# Interface substitutions in a nanobody designed against CutA

The target was the divalent-cation tolerance protein CutA from Myxococcia.

Target sequence: MGVYTNRAGERKMRVVFCSVPVGEAKGLARKIIEARVAACVQIVPQVQSVYHWKGDVCEDEEALLLIKTDASVLQELTTLIKQAHSYSVPEIVSVAIEDGEGNLDYLQWLRQEVGQTQK

Starting nanobody sequence: QVQLVESGGGLVQAGGSLRLSCAASGSISSFDSAGWYRQAPGKQRELVAAILRLGNTAYADSVKGRFTLSRDNAKNTVYLQMNSLKPEDTAVYYCNVQSDEKYWGQGTQVTVSS

Backbone model:
Amino acid sequence: MGVYTNRAGERKMRVVFCSVPVGEAKGLARKIIEARVAACVQIVPQVQSVYHWKGDVCEDEEALLLIKTDASVLQELTTLIKQAHSYSVPEIVSVAIEDGEGNLDYLQWLRQEVGQTQK
Amino acid sequence: QVQLVESGGGLVQAGGSLRLSCAASGSISSFDSAGWYRQAPGKQRELVAAILRLGNTAYADSVKGRFTLSRDNAKNTVYLQMNSLKPEDTAVYYCNVQSDEKYWGQGTQVTVSS
């Protein structure tokens, strides 16, 4: 896809990847779920991250969040992570979940759970 | 430039309630989030509550069930209703709105006596 804009009426659900210090993973995952900006957050409790930062090669032990959500709340999810994350430039990237394949009941549940506001 | 004016802080006994208000000089609905942080002496500033543009709310674990954040877009004001206050809630409370930039109020002191 060479264009960011989706056609009207067509949106994809997303898996969002976010790395976080191990001690902060559960708290951030709970905030995300309780704010209803995702249906599910899976925590991979330990990954090794190797990357460039401000001219150095850095190596960290981190946790990785796999966040199942919908494009309709992706901006809200991103805003919340930036507010709650201890890093100044946190990893927040996403891939699309293909419509019409996999367990369709799960995908329907995912879309239904996202974006509900507290009454 | 956005100016934020907090009010409603003060001294209250444990178990009591306070309602904080934050009036914004601009349209509060245009921001990605609005809410409250707090900072106790010797501690880092922490998120207390935020309301996102679509109305989703997030709370710190320590205040869930006791604090309620709301937003009045017509008055460009966010409110924090604080019930069942504990001495641990003693802090300076800062109103915050965010988009590309973060804007902060001057802070209002909340003191909860035992």
């Amino acid at each position: 896809m060479g264009v960011y804009t989706n056609r009207a009426g067509e949106r994809k659900m997303r898996v969002v990847f976010c790395s976080v210090p191990v001690g902060e993973a559960k708290g951030l995952a709970r905030k995300i779920i309780e704010a209803r900006v995702a249906a599910c957050v899976q925590i991979v409790p330990q990954v090794q991250s190797v990357y460039h930062w401000k001219g150095d090669v850095c190596e960290d032990e981190e946790a990785l969040l796999l966040i199942k959500t919908d494009a309709s709340v992706l901006q809200e999810l991103t805003t919340l992570i930036k507010q709650a994350h201890s890093y100044s430039v946190p990893e927040i990237v996403s891939v699309a979940i293909e419509d019409g394949e996999g367990n369709l009941d799960y995908l329907q549940w995912l879309r239904q759970e996202v974006g509900q506001t507290q009454k | 430039q956005v100016q934020l004016v907090e009010s409603g802080g003060g001294l209250v006994q444990a178990g009591g309630s306070l309602r904080l208000s934050c009036a914004a000089s601009g349209s509060i609905s245009s921001f990605d989030s609005a809410g409250w942080y707090r900072q106790a002496p010797g501690k880092q500033r922490e998120l207390v509550a935020a309301i996102l543009r679509l109305g989703n709310t997030a709370y710190a674990d320590s205040v869930k069930g006791r604090f309620t954040l709301s937003r009045d877009n017509a008055k460009n004001t966010v409110y924090l209703q604080m019930n069942s206050l504990k001495p641990e809630d003693t802090a300076v409370y800062y109103c915050n709105v965010q988009s590309d930039e973060k804007y902060w109020g001057q802070g209002t002191q909340v003191t909860v006596s035992s």

All structures and effects on binding described here were computed by a predictive model, not measured.

## 1. L52I

L52I, in the binder's CDR2, was predicted to be strongly deleterious relative to the starting design, which remained the incumbent. L52 had rested against the helical target residues E76 and T79, whereas the variant could not be placed reliably on the target. Isoleucine branches closer to the backbone than leucine, and that shape may have fitted poorly in this setting.

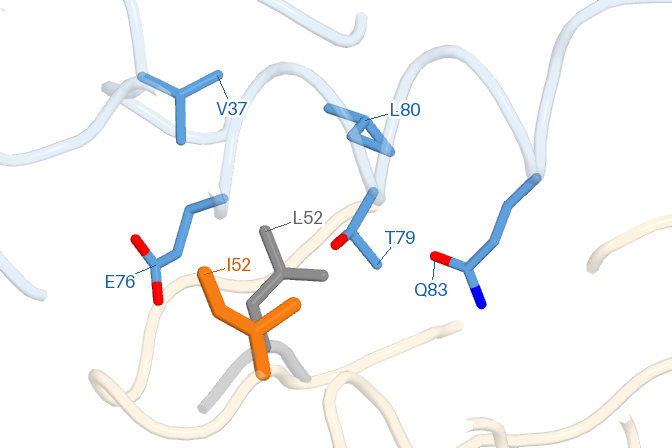
L52I overlaid on the earlier design's pose, with the old side chain gray, the new one orange, and target V37, E76, T79, L80 and Q83 blue. Throughout, dashed lines are the polar contacts of just the one model drawn; some don't hold up in repeat predictions, and the text doesn't count them.

## 2. N56D

Predicted affinity decreased sharply with N56D. Binder N56, in CDR2, had hydrogen-bonded to the backbone of target A35 and lain against target V37; with aspartate, no dependable binding mode emerged. Aspartate keeps the shape of asparagine but adds a charge and cannot donate a hydrogen bond to a backbone carbonyl, which could explain the loss.

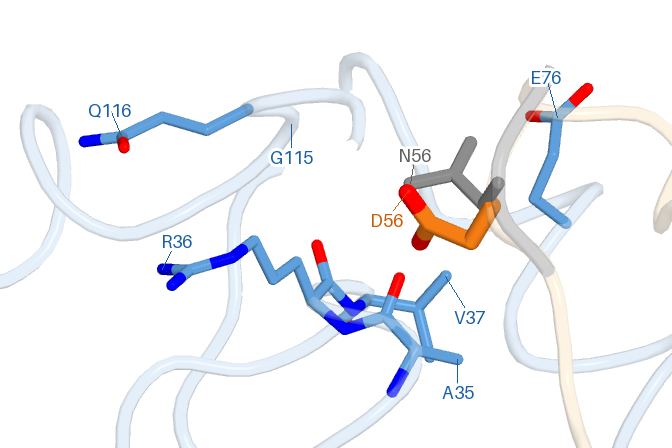
N56D overlaid on the earlier pose, near target A35, R36, V37 and Q116.

## 3. T57L+Q98S

T57L+Q98S was predicted to be highly deleterious. In the incumbent, T57 of CDR2 hydrogen-bonded to target Q118, and Q98 of CDR3 contacted target Q83. The variant's placement was uncertain. Losing the threonine hydroxyl or shortening residue 98 could each have been responsible.

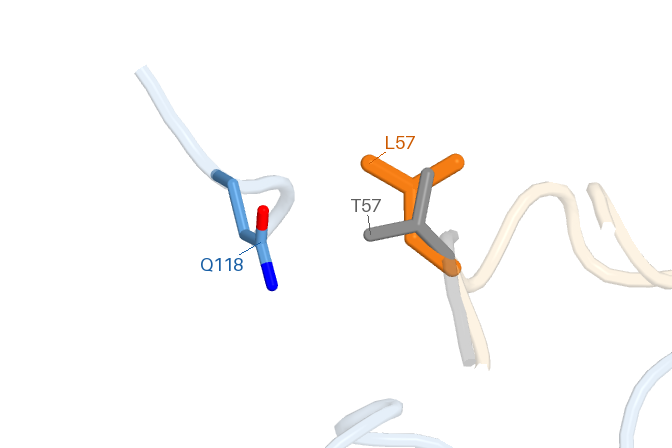
T57L overlaid on the earlier pose, beside target Q118.

## 4. D32L+R53F

A large decrease in predicted affinity followed D32L+R53F. Binder D32, in CDR1, had hydrogen-bonded to target Q75 and packed against target T79, while binder R53, in CDR2, only grazed target Q75 and E76. No reliable complex was obtained. Hydrophobic replacements may have suited this polar stretch of helix poorly, although their effects were not separated here.

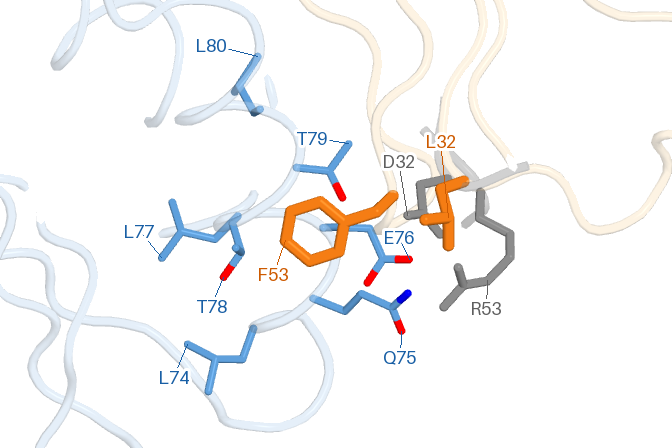
D32L+R53F overlaid on the earlier pose, along target L74 to L80.

## 5. L52T

L52T greatly decreased predicted affinity. Where leucine had packed against target E76 and T79, threonine gave no well-defined pose. It is smaller and more polar, and it shares the early branching of isoleucine, suggesting that the starting interface depended on the shape of leucine.

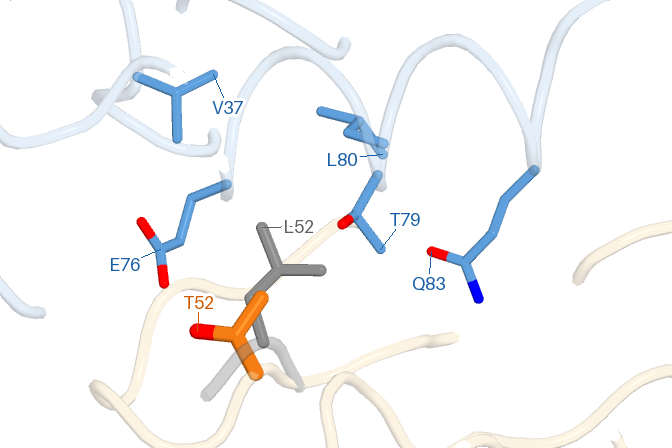
L52T overlaid on the earlier pose, among target V37, E76, T79, L80 and Q83.

## 6. R53Y+L54F

The CDR2 pair R53Y+L54F was predicted to be strongly deleterious. Binder L54 had leaned on target E76, with binder R53 at the edge of the interface. The variant could not be positioned with confidence. Adjacent aromatic rings may have been too bulky for this part of the target helix, but neither could be blamed individually.

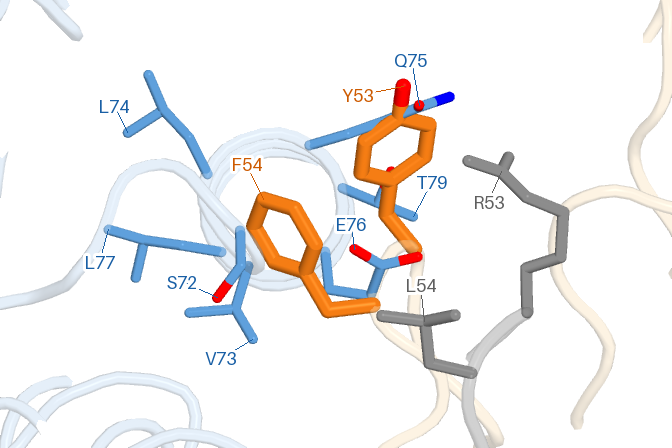
R53Y+L54F overlaid on the earlier pose, near target S72, V73, Q75 and E76.

## 7. D32L

On its own, D32L decreased predicted affinity, though less severely than it had with R53F. The binding mode was again unresolved. A leucine side chain cannot reproduce the hydrogen bond from aspartate to target Q75, so a polar residue appeared preferable here. The starting design was still the incumbent.

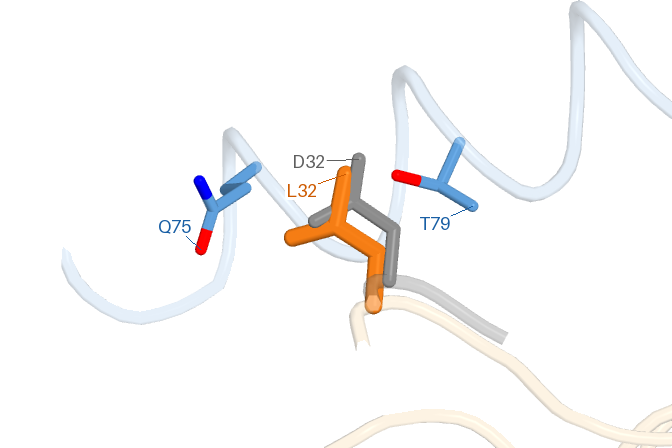
D32L beside target Q75 and T79.

## 8. L54S

L54S was predicted to be beneficial, and the variant became the incumbent. Leucine had merely packed against target E76, whereas serine hydrogen-bonded to it through both backbone and side chain. A small hydroxyl-bearing residue is plausibly a better partner for a carboxylate than a hydrocarbon is.

Contacts also shifted elsewhere. Binder N56 gained hydrogen bonds to the backbone of target Q116 and Q118, and the binder's framework residue L47 met target A84. Packing was lost between binder L52 and target T79, and between binder N56 and target V37. Some of the benefit may therefore have come from a resettling of the wider interface.

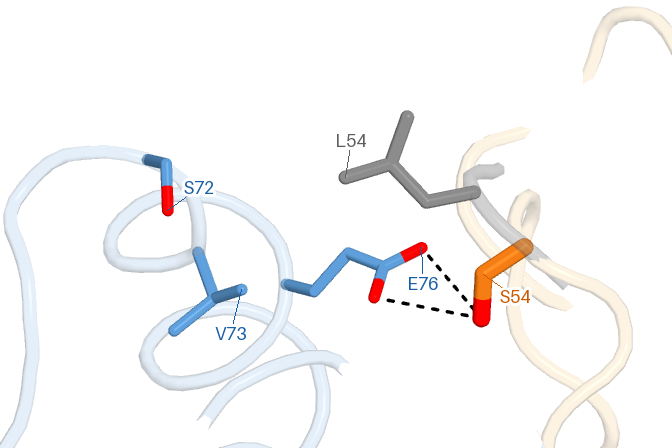
L54S with target S72, V73 and E76.

## 9. A34H+Q98L

A34H+Q98L was predicted to be neutral and was not carried forward. Binder Q98 had only brushed target T79, K82 and Q83, and leucine packed against them. In CDR1, binder A34 had lacked a steady contact, and histidine just reached target Q83. Binder S33 gained packing and binder Y37 a hydrogen bond with that same glutamine, while binder L52 regained target T79. These added contacts did not explain the unchanged outcome; a cost of one substitution may have offset a gain from the other.

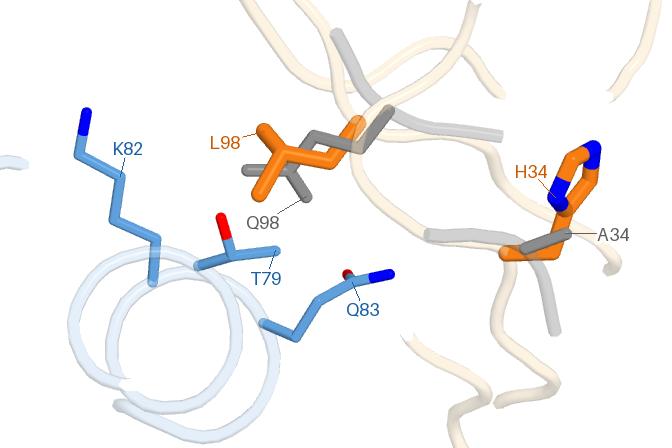
A34H+Q98L with target T79, K82 and Q83.

## 10. S54A

Predicted affinity decreased steeply with S54A. Serine had hydrogen-bonded to target E76, and the alanine variant had no trustworthy pose. Because alanine is essentially serine without the hydroxyl, the result suggested that small size alone did not account for the advantage of serine.

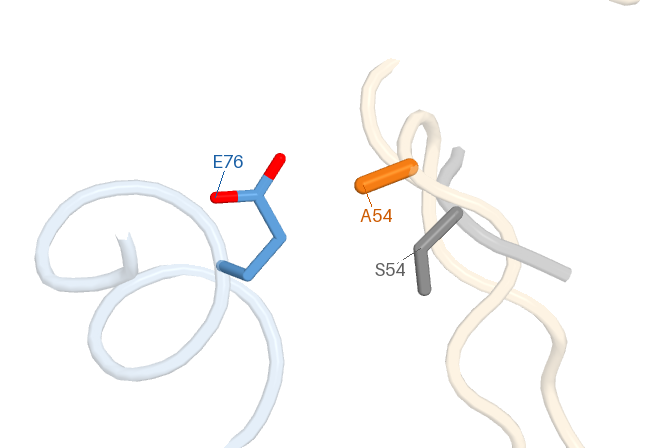
S54A beside target E76.

## 11. A34H+L52I

A34H+L52I was predicted to be highly deleterious. In the incumbent, L52 contacted target E76 and A34 had no consistent partner; the variant's contacts could not be established. The outcome resembled that of L52I in trial 1, although the added bulk of histidine could also have contributed.

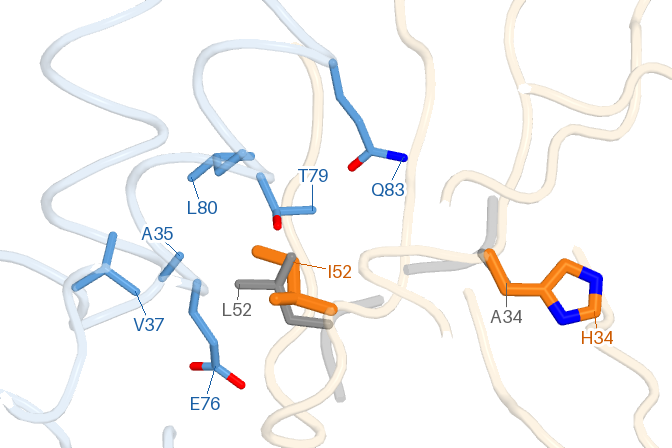
A34H+L52I overlaid on the earlier pose, near target E76, T79, L80 and Q83.

## 12. Q98L+S99N

Predicted affinity increased with Q98L+S99N, and both substitutions joined L54S in the incumbent. Binder L98 packed against target T79 and Q83, which glutamine had scarcely reached, while binder residue 99 made no steady contact as either serine or asparagine. Binder Y37 gained a hydrogen bond to target Q83, the backbone of binder R53 gained one to target E76, and binder L52 returned to target T79.

Leucine can cover the methyl group of threonine and the methylene groups of glutamine, which offers a plausible explanation. However, Q98L had been neutral alongside A34H, and an indirect effect of N99 on CDR3 remained possible, so the gain could be assigned only to the pair.

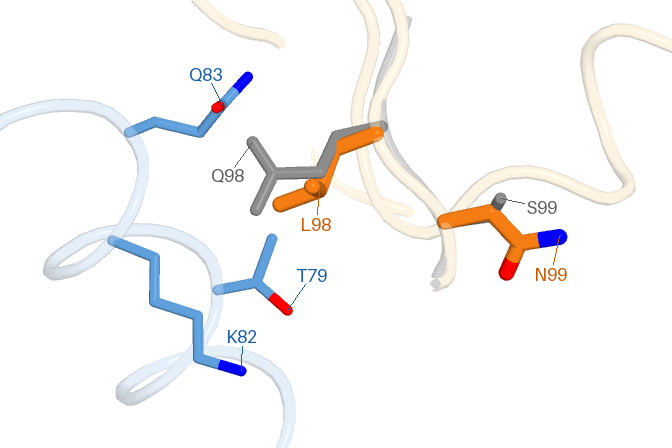
Q98L+S99N with target T79, K82 and Q83.

## 13. S54L+L98Q

S54L+L98Q caused a large decrease in predicted affinity. Binder residue 54 exchanged its hydrogen bonds to target E76 for simple packing, and binder residue 98 kept its packing with target Q83 but not T79. In the binder's framework, Y37 lost its hydrogen bonds to target Q83, L47 left target A84, and D61 came near the like-charged target E34. Since this variant differed from the start only by S99N, that substitution appeared insufficient to sustain the gains.

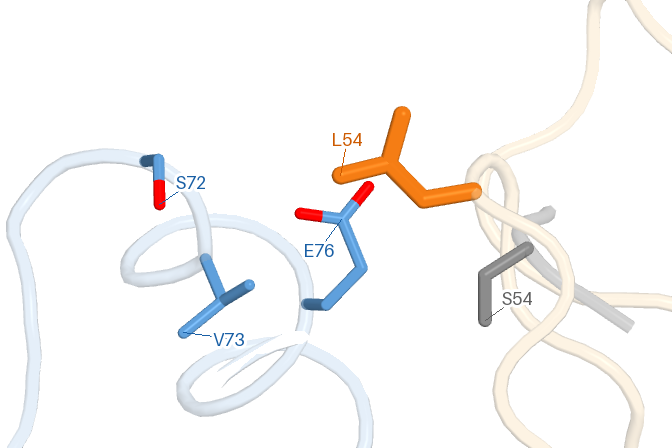
S54L with target S72, V73 and E76.

## 14. S33E+S54H

S33E+S54H was predicted to be strongly deleterious. Both binder serines had formed hydrogen bonds, S33 to target Q83 and S54 to target E76. The variant lacked a credible pose. Either larger side chain might have crowded the target helix that the serines approached closely.

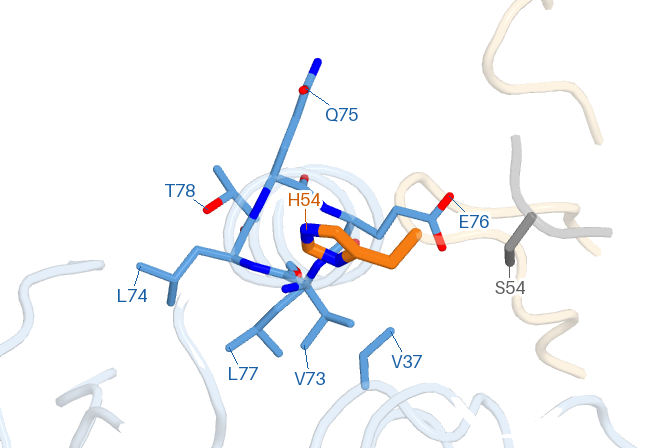
S54H overlaid on the earlier pose, near target V37, V73, Q75 and E76.

## 15. L52I

L52I, now made in the presence of S54, L98 and N99, was predicted to be beneficial and entered the incumbent. Isoleucine kept the contact with target E76 but gave up target T79, while binder S33 and A50 gained packing against target Q83.

The same substitution had been strongly deleterious in trial 1 and, with A34H, in trial 11. One interpretation is that binder L98 now covered target T79, so residue 52 no longer needed to. The contacts did not prove this, but the predicted effect of isoleucine clearly depended on the surrounding sequence.

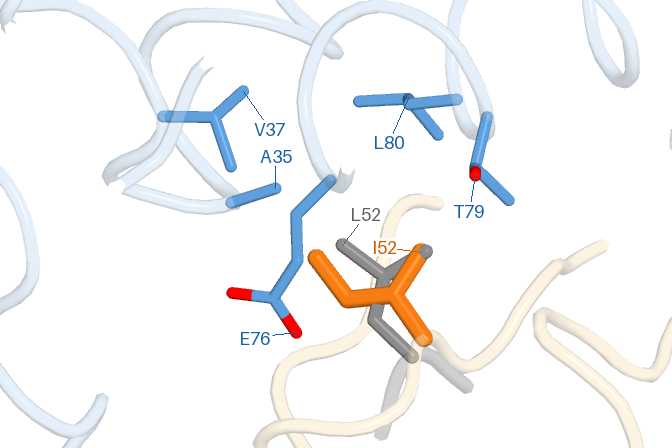
L52I among target A35, V37, E76, T79 and L80.

## 16. S54H

S54H alone sharply decreased predicted affinity. In this incumbent, S54 hydrogen-bonded to target E76 only through its backbone, yet histidine left the complex poorly defined. The ring may have prevented that close backbone approach. Size could not be the whole explanation at this position, because alanine had also fared badly; serine may have combined compactness with useful polarity.

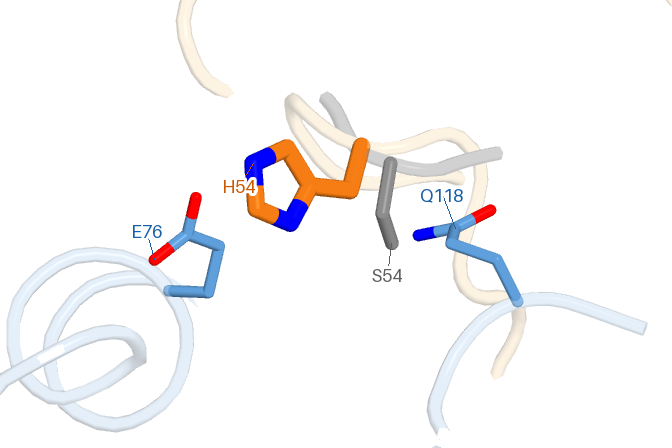
S54H with target E76 and Q118.

## 17. G35A+L98A

G35A+L98A was predicted to be deleterious, and the incumbent was retained. Binder residue 35 only skimmed target Q83 before and after. At binder position 98, packing against target T79 and Q83 dwindled to a marginal contact with Q83. Binder A50 also lost target Q83, and the backbone of binder R53 lost its bond to target E76.

A hydrogen bond from binder D32 to target Q75 and packing of binder K102 against target Q83 did not compensate. The shorter side chain at position 98 was a plausible cause, although G35A could not be excluded.

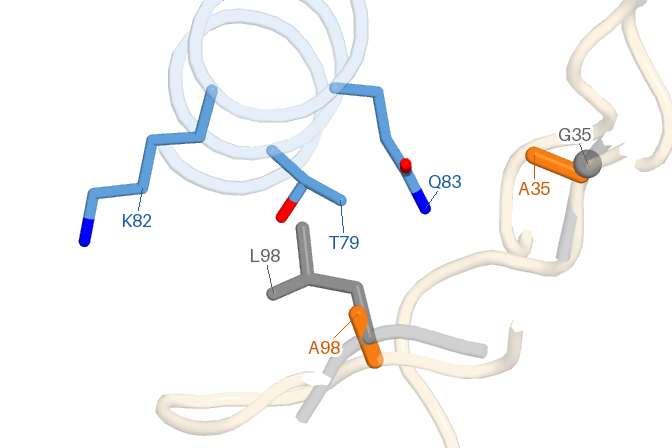
G35A+L98A with target T79, K82 and Q83.

## Final design and target preferences

The best design was that of trial 15, carrying L52I+L54S+Q98L+S99N. Its predicted affinity was far higher than that of the starting design, and its interface was modelled with moderate confidence.

Final nanobody sequence: QVQLVESGGGLVQAGGSLRLSCAASGSISSFDSAGWYRQAPGKQRELVAAIIRSGNTAYADSVKGRFTLSRDNAKNTVYLQMNSLKPEDTAVYYCNVLNDEKYWGQGTQVTVSS

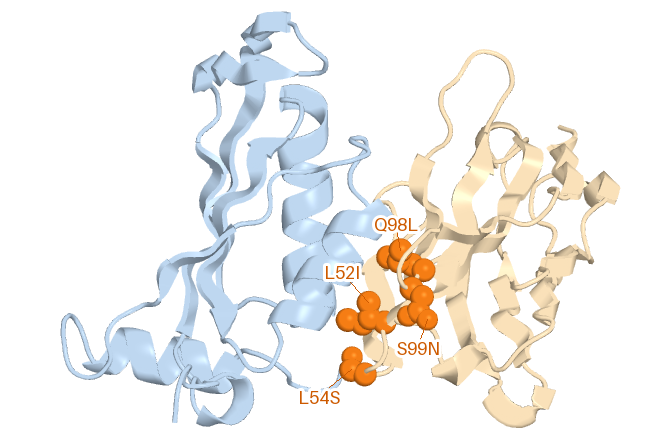
The whole final complex, with the target pale blue, the binder pale orange, and side chains that differ from the start as orange spheres.

The predictions favored a binder that fitted closely along the target helix bearing E76, T79 and Q83. Target E76 received backbone hydrogen bonds from binder R53 and S54 and packing from binder I52. Target Q83 was enclosed by hydrogen bonds from binder S33, Y37 and N96 and by packing from binder S33, A50 and L98. Beyond that helix, binder N56 bonded to the backbone of target A35, Q116 and Q118, and binder T57 to target Q118. Binder D61 and K64 formed salt bridges with target R30 and E34, respectively, although no trial tested their importance.

On the binder, the predictions most clearly favored serine at position 54 and a neutral amide over a carboxylate at 56. Position 52 was best served by an aliphatic side chain, with isoleucine preferred only once S54, L98 and N99 were present. Leucine at 98 and small hydroxyl-bearing residues at 33 and 57 were also favored, but only on the evidence of paired substitutions. The changes to avoid, by the same predictions, were alanine, leucine or histidine at 54, an aromatic pair at 53 and 54, aspartate at 56, threonine at 52 and leucine at 32.